# A nanobody against acetolactate synthase: the interface, one substitution at a time

The surface this nanobody covered was a helical stretch of the target together with the neighbouring segment near its N-terminus. The target was acetolactate synthase from Rhodobacterales, possibly just one domain of it.

Target sequence: MPSGQEISFYDVVEDADAHEGGLWRYRFLTPGISRDGGTVPVETALADIEALCGTFVVADLGRFDVAPDRVVITFMDRPVVFGQATPEATQFFEAFLIEDGKCIWEGF

Starting nanobody (VHH, 116 residues): EVQLVESGGGQVETGGSLRLSCQASGSLDDLIIIAWFRQRPGKEREFVATIFIDDDTKTYGSSVKGRFTISRDNAKSTVYLQMNSLKPEDTAVYYCYAFRNYGQSWGQGTQVTVSS

Co-folded model of the target and the binder:
């Protein structure tokens, strides 16, 4: 990763009805972004997210017959229950359009 | 960190075949995926093929499906890319990629050149 931080794949959450072509949320554990002792700043973490989209996420999407046309990649400094407010957790995310096996950043 | 070393690149005529190898420094069992990407001249890196270590599922990019086959030999800690029916547009540097929890690795790349 651009930052050199450790990143663990956590899960994929399908966000049904979020978007016509499908939207999946790929979530990763990244202790380095923690507000309480983490050393990875937000700008660097977002660069890691972009790199993961073009590598691991694109490769993982290839095994599904019906894959989404959008993904959101989320870094969490600790496990978070999806849909539950967890204000003590640090989370960063970016959204991407998936086109022909490529990630196109939507966040400008 | 897993070290990856590609080999098997070279020059071949249109319609020909090559087999690329990617040797990992440790057991493949520690990986989630091992994959091939390529970068064609003046283009962004693109996905070619993936093998999932836990269930041996194999997937391919649309431009190579039916022509390329990914496989592995656990005893040698090696993943292969068999490239058949090569076309000039397959000319690229081919990179091996591995992802595991707490890390990912890239090889140095191997050049494949397909002449007309």
């Amino acid at each position: 990763m651009p930052s050199g931080q450790e990143i663990s794949f956590y899960d994929v959450v399908e966000d049904a009805d979020a978007h016509e072509g499908g939207l999946w949320r790929y979530r990763f554990l990244t202790p380095g972004i923690s507000r309480d002792g983490g050393t990875v700043p937000v700008e660097t973490a977002l660069a890691d997210i972009e790199a993961l989209c073009g590598t691991f996420v694109v490769a993982d999407l290839g095994r599904f017959d019906v894959a989404p046309d959008r993904v959101v990649i989320t870094f969490m400094d600790r496990p978070v229950v999806f849909g539950q407010a967890t204000p003590e957790a640090t989370q960063f995310f970016e959204a991407f359009l998936i086109e022909d096996g490529k990630c196109i950043w939507e966040g400008f | 960190e897993v070290q990856l070393v590609e080999s098997g690149g070279g020059q071949v005529e249109t319609g020909g075949s090559l087999r690329l190898s990617c040797q990992a420094s440790g057991s493949l069992d520690d990986l989630i995926i091992i994959a091939w990407f390529r970068q064609r001249p003046g283009k962004e890196r693109e996905f070619v093929a993936t093998i999932f270590i836990d269930d041996d599922t194999k997937t391919y990019g649309s431009s190579v499906k039916g022509r390329f086959t990914i496989s592995r030999d656990n005893a040698k800690s090696t993943v292969y890319l068999q490239m058949n029916s090569l076309k000039p547009e397959d000319t690229a540097v081919y990179y091996c990629y591995a992802f595991r929890n707490y890390g990912q690795s890239w090889g140095q790349g191997t050049q494949v050149t397909v002449s007309s």

Every structure and binding effect described here was predicted by computer, and none was measured. Numbering is sequential along each chain and follows no antibody scheme.

In the starting model, the binder's framework and CDR loops lay against target residues between L52 and R63, while CDR3 also reached target M1 and E6 through F9. Each trial made one substitution in the baseline, meaning the best design up to that point.

## CDR2 and CDR3 around the helical face

Trial 1 applied F52M to the binder, and binding was predicted to go down. In CDR2, F52 had rested against target D60 and R63, whereas the methionine variant could not be placed reliably. A flat ring can lie along an arginine side chain, and a flexible methionine probably made a poorer partner.

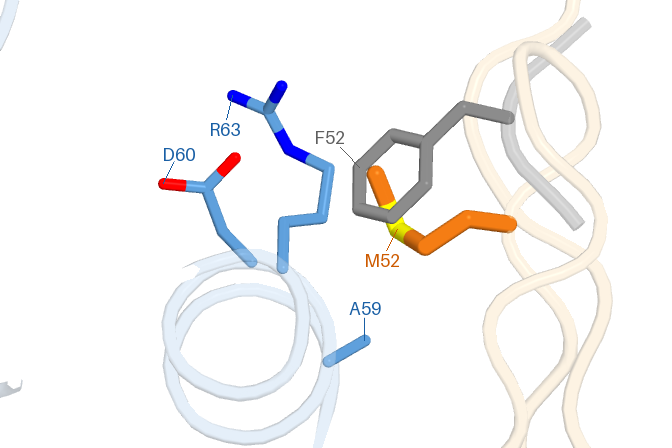
F52M near target A59, D60 and R63, with the old side chain in gray, the new one in orange and target residues in blue. These views use one predicted model apiece and draw its polar contacts as dashes; a bond that most other predictions lack is treated as absent in the text.

For R100L in trial 2, predicted binding was about steady. Both arginine and leucine only grazed target I7 from this CDR3 position. Nearby, binder N101 lost its packing on target S8, and binder Y102 lost its backbone hydrogen bond with target I7, though neither loss showed in the outcome. R100 stayed.

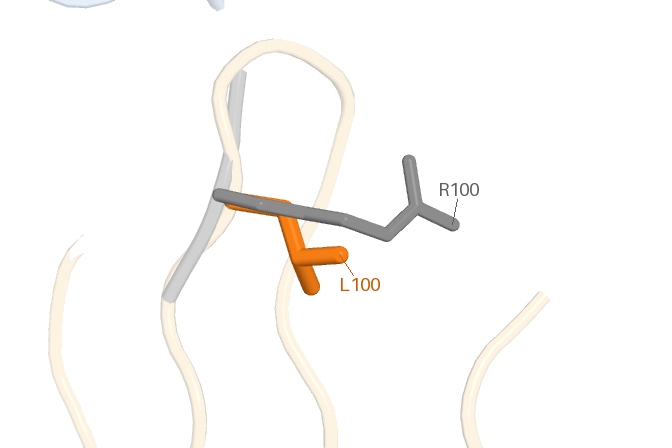
R100L, with no target residue near enough to be drawn.

Adding F99M in trial 3 was expected to make binding weaker. Binder F99, in CDR3, had packed against target L52 and F56, and the variant had no dependable bound arrangement. Methionine is also hydrophobic, so the loss suggested that this patch needed the breadth and rigidity of the ring as well.

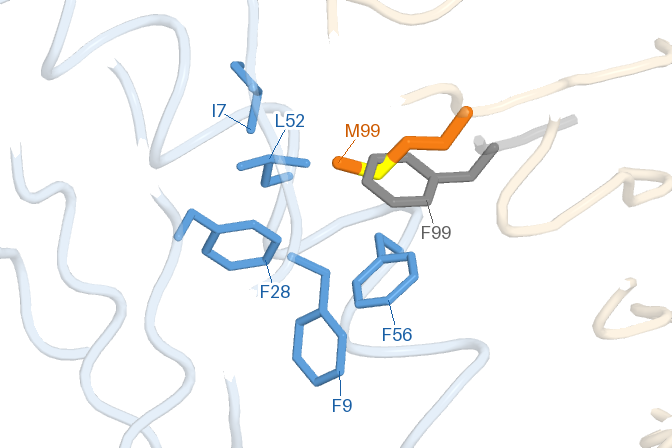
F99M among target I7, F9, F28, L52 and F56.

When trial 4 introduced Y97R, predicted binding fell. Binder Y97, at the base of CDR3, had both packed on target T55 and hydrogen-bonded to it. Where the arginine variant would sit was uncertain. Arginine can donate hydrogen bonds, but a long, charged chain was probably a poor replacement for a ring that held its hydroxyl in place.

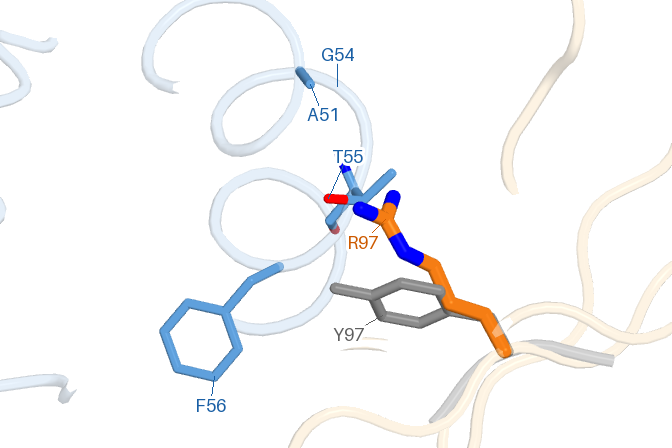
Y97R, laid onto the earlier design's pose, near target A51, G54, T55 and F56.

For F99Y in trial 5, computed binding was lower. The modelling gave no trustworthy counterpart to the contacts of binder F99 with target L52 and F56. Tyrosine added only a hydroxyl, which is costly to bury without a partner. Taken with F99M, this suggested that the site favored a side chain that was both aromatic and fully nonpolar.

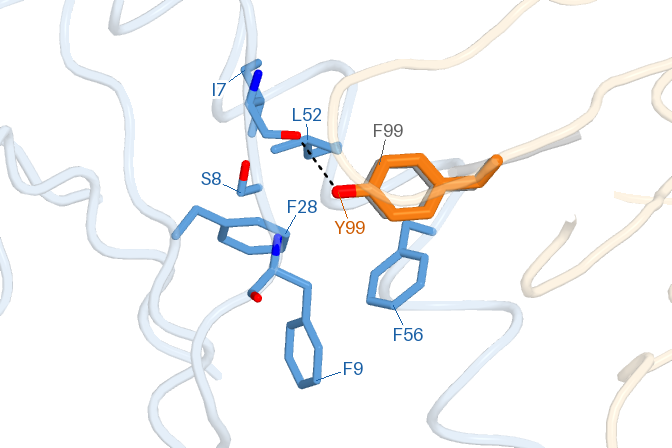
F99Y among target I7, S8, F9, F28, L52 and F56.

## CDR3 along the N-terminal segment

Adding N101T in trial 6 was predicted to leave binding about the same. Binder N101 had packed on target S8 and hydrogen-bonded to the backbone of target F9. Threonine is also small and polar, which may explain the tolerance, but the variant's placement was too uncertain to show whether it did the same job. The baseline kept N101.

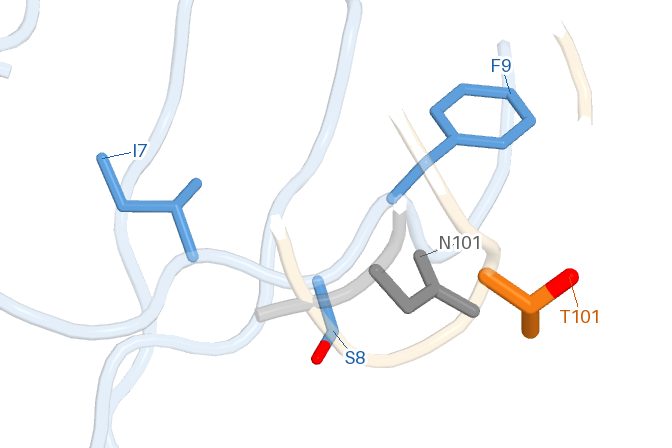
N101T beside target I7, S8 and F9.

With Y102R applied in trial 7, predicted binding stayed roughly flat. Binder Y102 had lain against target E6 and S8 and made a backbone-to-backbone hydrogen bond with target I7. Arginine might have been expected to pair with E6, but no reliable complex emerged to support that. The substitution was not kept.

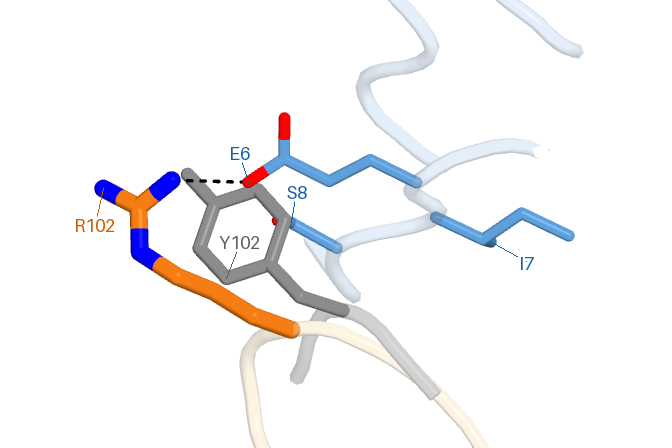
Y102R beside target E6, I7 and S8.

For N101L in trial 8, modelled binding was lower, and the variant did not settle into a convincing position. Leucine is close to asparagine in size, but its side chain cannot hydrogen-bond as binder N101 had with the backbone of target F9. Since threonine had been tolerated, lost polarity was a plausible cause.

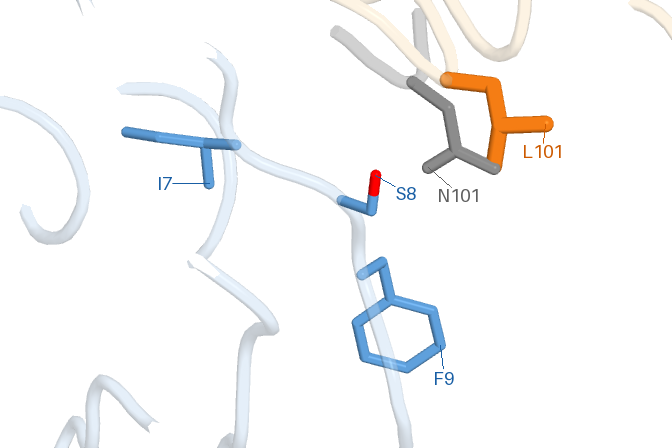
N101L next to target I7, S8 and F9.

Adding N101F in trial 9 was expected to weaken binding. Again, no dependable model showed what replaced the asparagine's contacts with target S8 and F9. Phenylalanine is both nonpolar and bulky, and probably suited the polar edge of this strand no better than leucine.

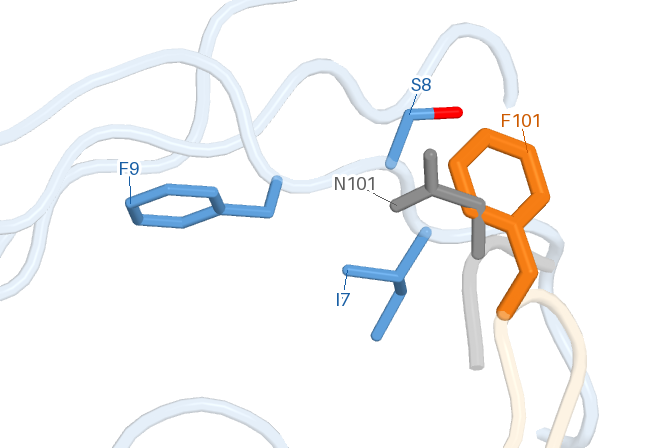
N101F next to target I7, S8 and F9.

When trial 10 applied Y102K, binding was predicted to go up, and this design became the baseline. Binder K102 kept the backbone hydrogen bond with target I7 but lacked the tyrosine's packing on E6 and S8, so the contacts did not explain the gain. A positive charge near target E6 might have helped, but no salt bridge appeared, and arginine had brought no such benefit.

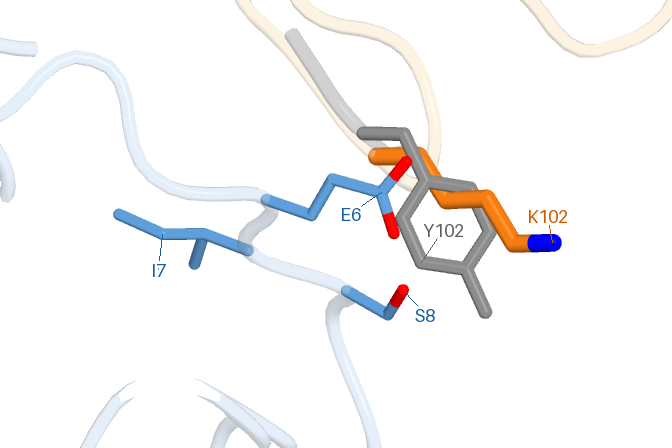
Y102K beside target E6, I7 and S8.

## The base and middle of CDR3

For Y97M in trial 11, predicted binding was lower than for the new baseline. Binder Y97 had supplied both packing and a hydrogen bond to target T55, and the methionine variant's binding mode was left unresolved. Methionine and arginine both lack the ring and its hydroxyl, so tyrosine's combination seemed to matter, although these trials could not separate the two features.

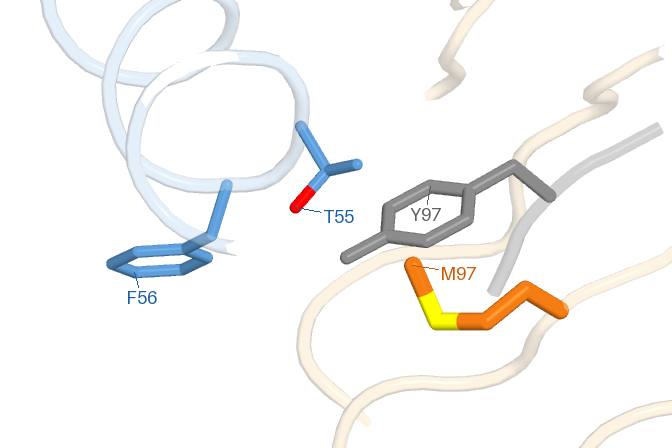
Y97M near target T55 and F56.

Adding N101F in trial 12, now alongside K102, was expected to make binding weaker. In this baseline, binder N101 only brushed target I7, S8 and F9, yet the phenylalanine variant still could not be positioned with confidence. That suggested a problem with accommodating the ring or preserving the loop's shape, beyond the loss of any one hydrogen bond.

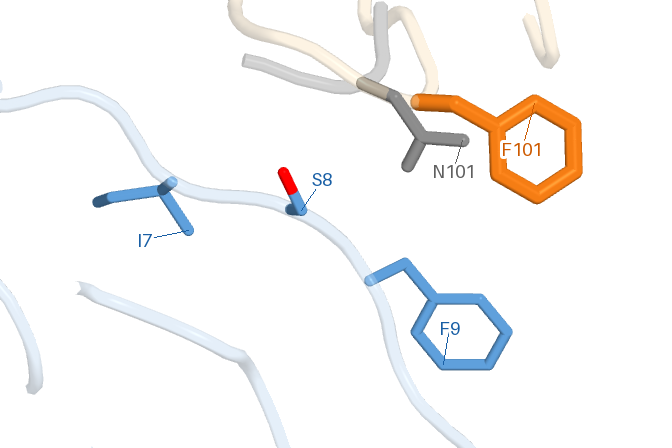
N101F, in the K102 background, near target I7, S8 and F9.

## CDR2 against target G62 and R63

With T59A applied in trial 13, predicted binding went up, and the substitution joined Y102K in the baseline. Binder position 59 packed on target G62 with either side chain, but after the change binder T57 also packed on target R63. Glycine leaves the helix backbone exposed, and trimming threonine to alanine may have let CDR2 settle closer to it.

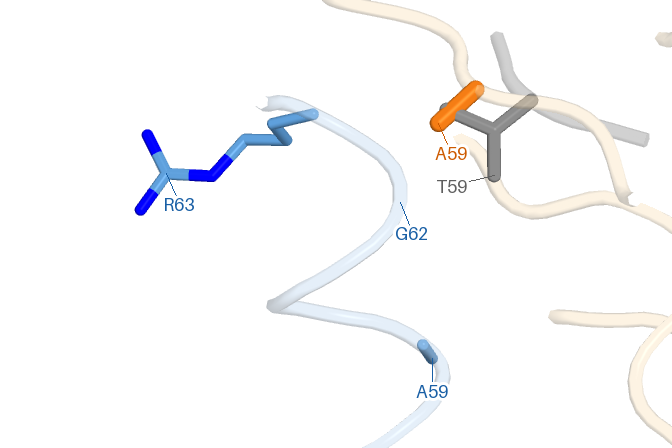
T59A in the binder, facing target A59, G62 and R63.

## The flanks of the CDR3 tip

For R100Q in trial 14, computed binding was lower. Glutamine, like arginine, made only glancing contact with target I7. The losses were elsewhere: binder I32 in CDR1 came off target F56, and binder K102 lost its backbone bond with I7 and the packing on E6 that it had in this baseline. Position 100 probably acted indirectly through loop shape. R100L had lost the same backbone bond on an earlier baseline with little effect, so that bond alone was an incomplete explanation.

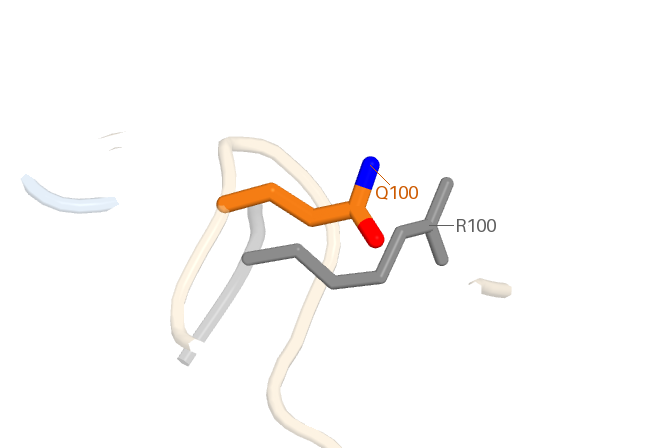
R100Q, with no target residue within drawing range.

Adding Q104I in trial 15 was predicted to make binding much tighter, and it was carried into the baseline. Binder Q104 had packed only on target M1, whereas isoleucine reached both M1 and I7. Binder F99 also gained packing on I7, and binder G103 formed a backbone-to-backbone hydrogen bond with it. A branched, nonpolar side chain suited these two hydrophobic target residues, and it probably helped hold CDR3 against the N-terminal segment.

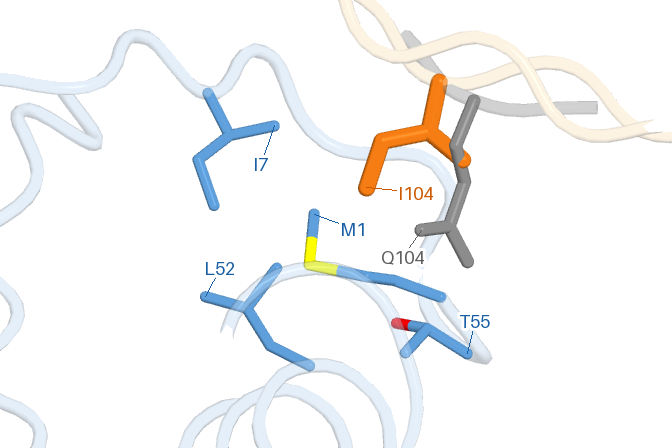
Q104I near target M1, I7, L52 and T55.

When trial 16 applied N101K, predicted binding dropped sharply. In this baseline, binder N101 hydrogen-bonded to target S8. Lysine gave that up and made a backbone bond with target I7 instead, while binder K102 lost its backbone bonds to I7 and S8 and binder G103 lost its own to I7. The loop appeared to have slipped out of register. This fitted the earlier pattern at position 101, where only small, polar threonine had been tolerated.

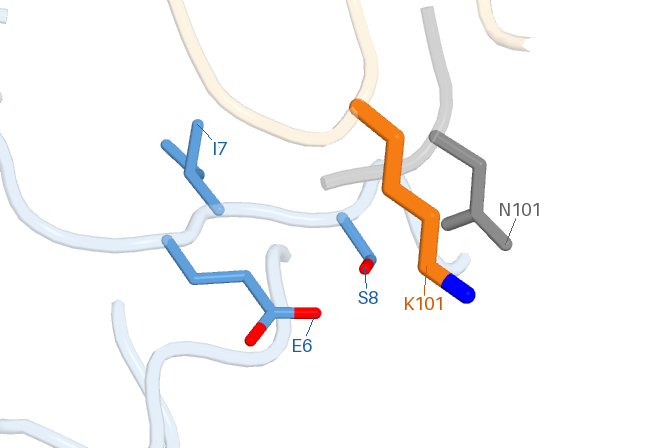
N101K beside target E6, I7 and S8.

## The CDR2 strand

For A59Q in trial 17, predicted binding was far lower. Binder A59 had by then been nestled against both target G62 and R63, and the glutamine variant yielded no credible placement. Alanine had outperformed threonine and now glutamine, which suggested that there was little room between this strand and the helix.

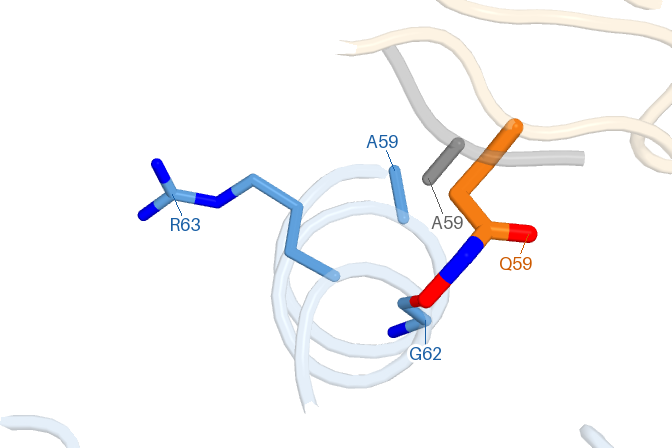
A59Q in the binder, facing target A59, G62 and R63.

Adding K58T in trial 18 was expected to make little difference to binding. Neither side chain kept a lasting contact with the target, so this CDR2 position probably pointed away from it. Binder N101 gained packing on target S8, with no evident benefit, and the baseline kept K58.

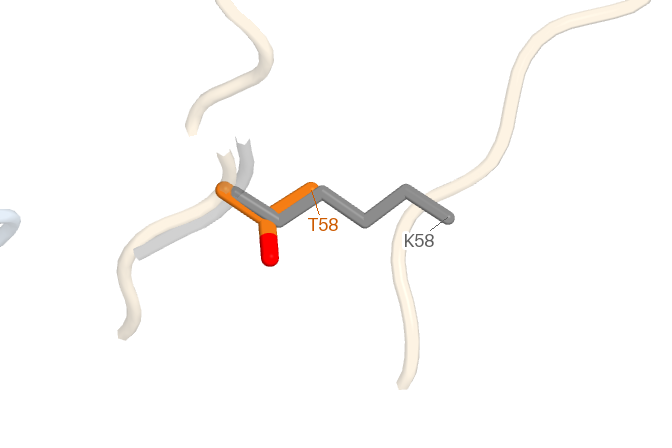
K58T, with no target residue close enough to appear.

## The assembled interface

The best design overall came from trial 15 and carried T59A, Y102K and Q104I. It was predicted to bind far better than the starting nanobody, and its interface was modelled with confidence.

Final sequence: EVQLVESGGGQVETGGSLRLSCQASGSLDDLIIIAWFRQRPGKEREFVATIFIDDDTKAYGSSVKGRFTISRDNAKSTVYLQMNSLKPEDTAVYYCYAFRNKGISWGQGTQVTVSS

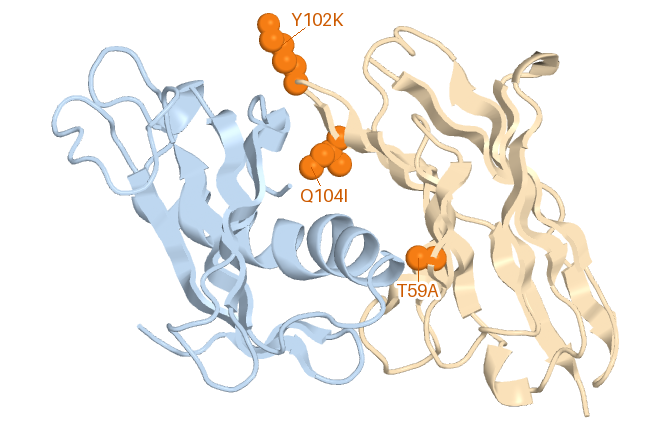
The whole final complex, with the target in pale blue, the binder in pale orange and the side chains that differ from the start as orange spheres.

## What this target wants from a binder

On the helical face, the predictions favored keeping the binder's aromatic residues. F99 ended up against a hydrophobic cluster of target I7, F9, F28, L52 and F56, where neither methionine nor tyrosine matched it. Y97 offered target T55 both a ring and a hydrogen bond, and F52 lay against target D60 and R63. Flexible replacements at either position were predicted to weaken binding. Opposite target G62, binder position 59 did best with a very small side chain, alanine.

Other binder residues contributed contacts but were never varied. I32 and I33 lay on target F56, F37 and W106 on target T55, F47 and T50 on target A59, and T57 on target R63. Binder S62 hydrogen-bonded to target D100.

Along the N-terminal segment, the predictions favored backbone pairing of binder K102 and G103 with target I7, supported by hydrophobic I104 against target M1 and I7. Lysine was preferred at binder position 102, for reasons that remained unclear. Position 101 suited a small, polar residue such as asparagine. The predictions argued against nonpolar or long side chains there, against added bulk at position 59, and against assuming that a residue with little direct contact, such as binder R100, could be changed freely.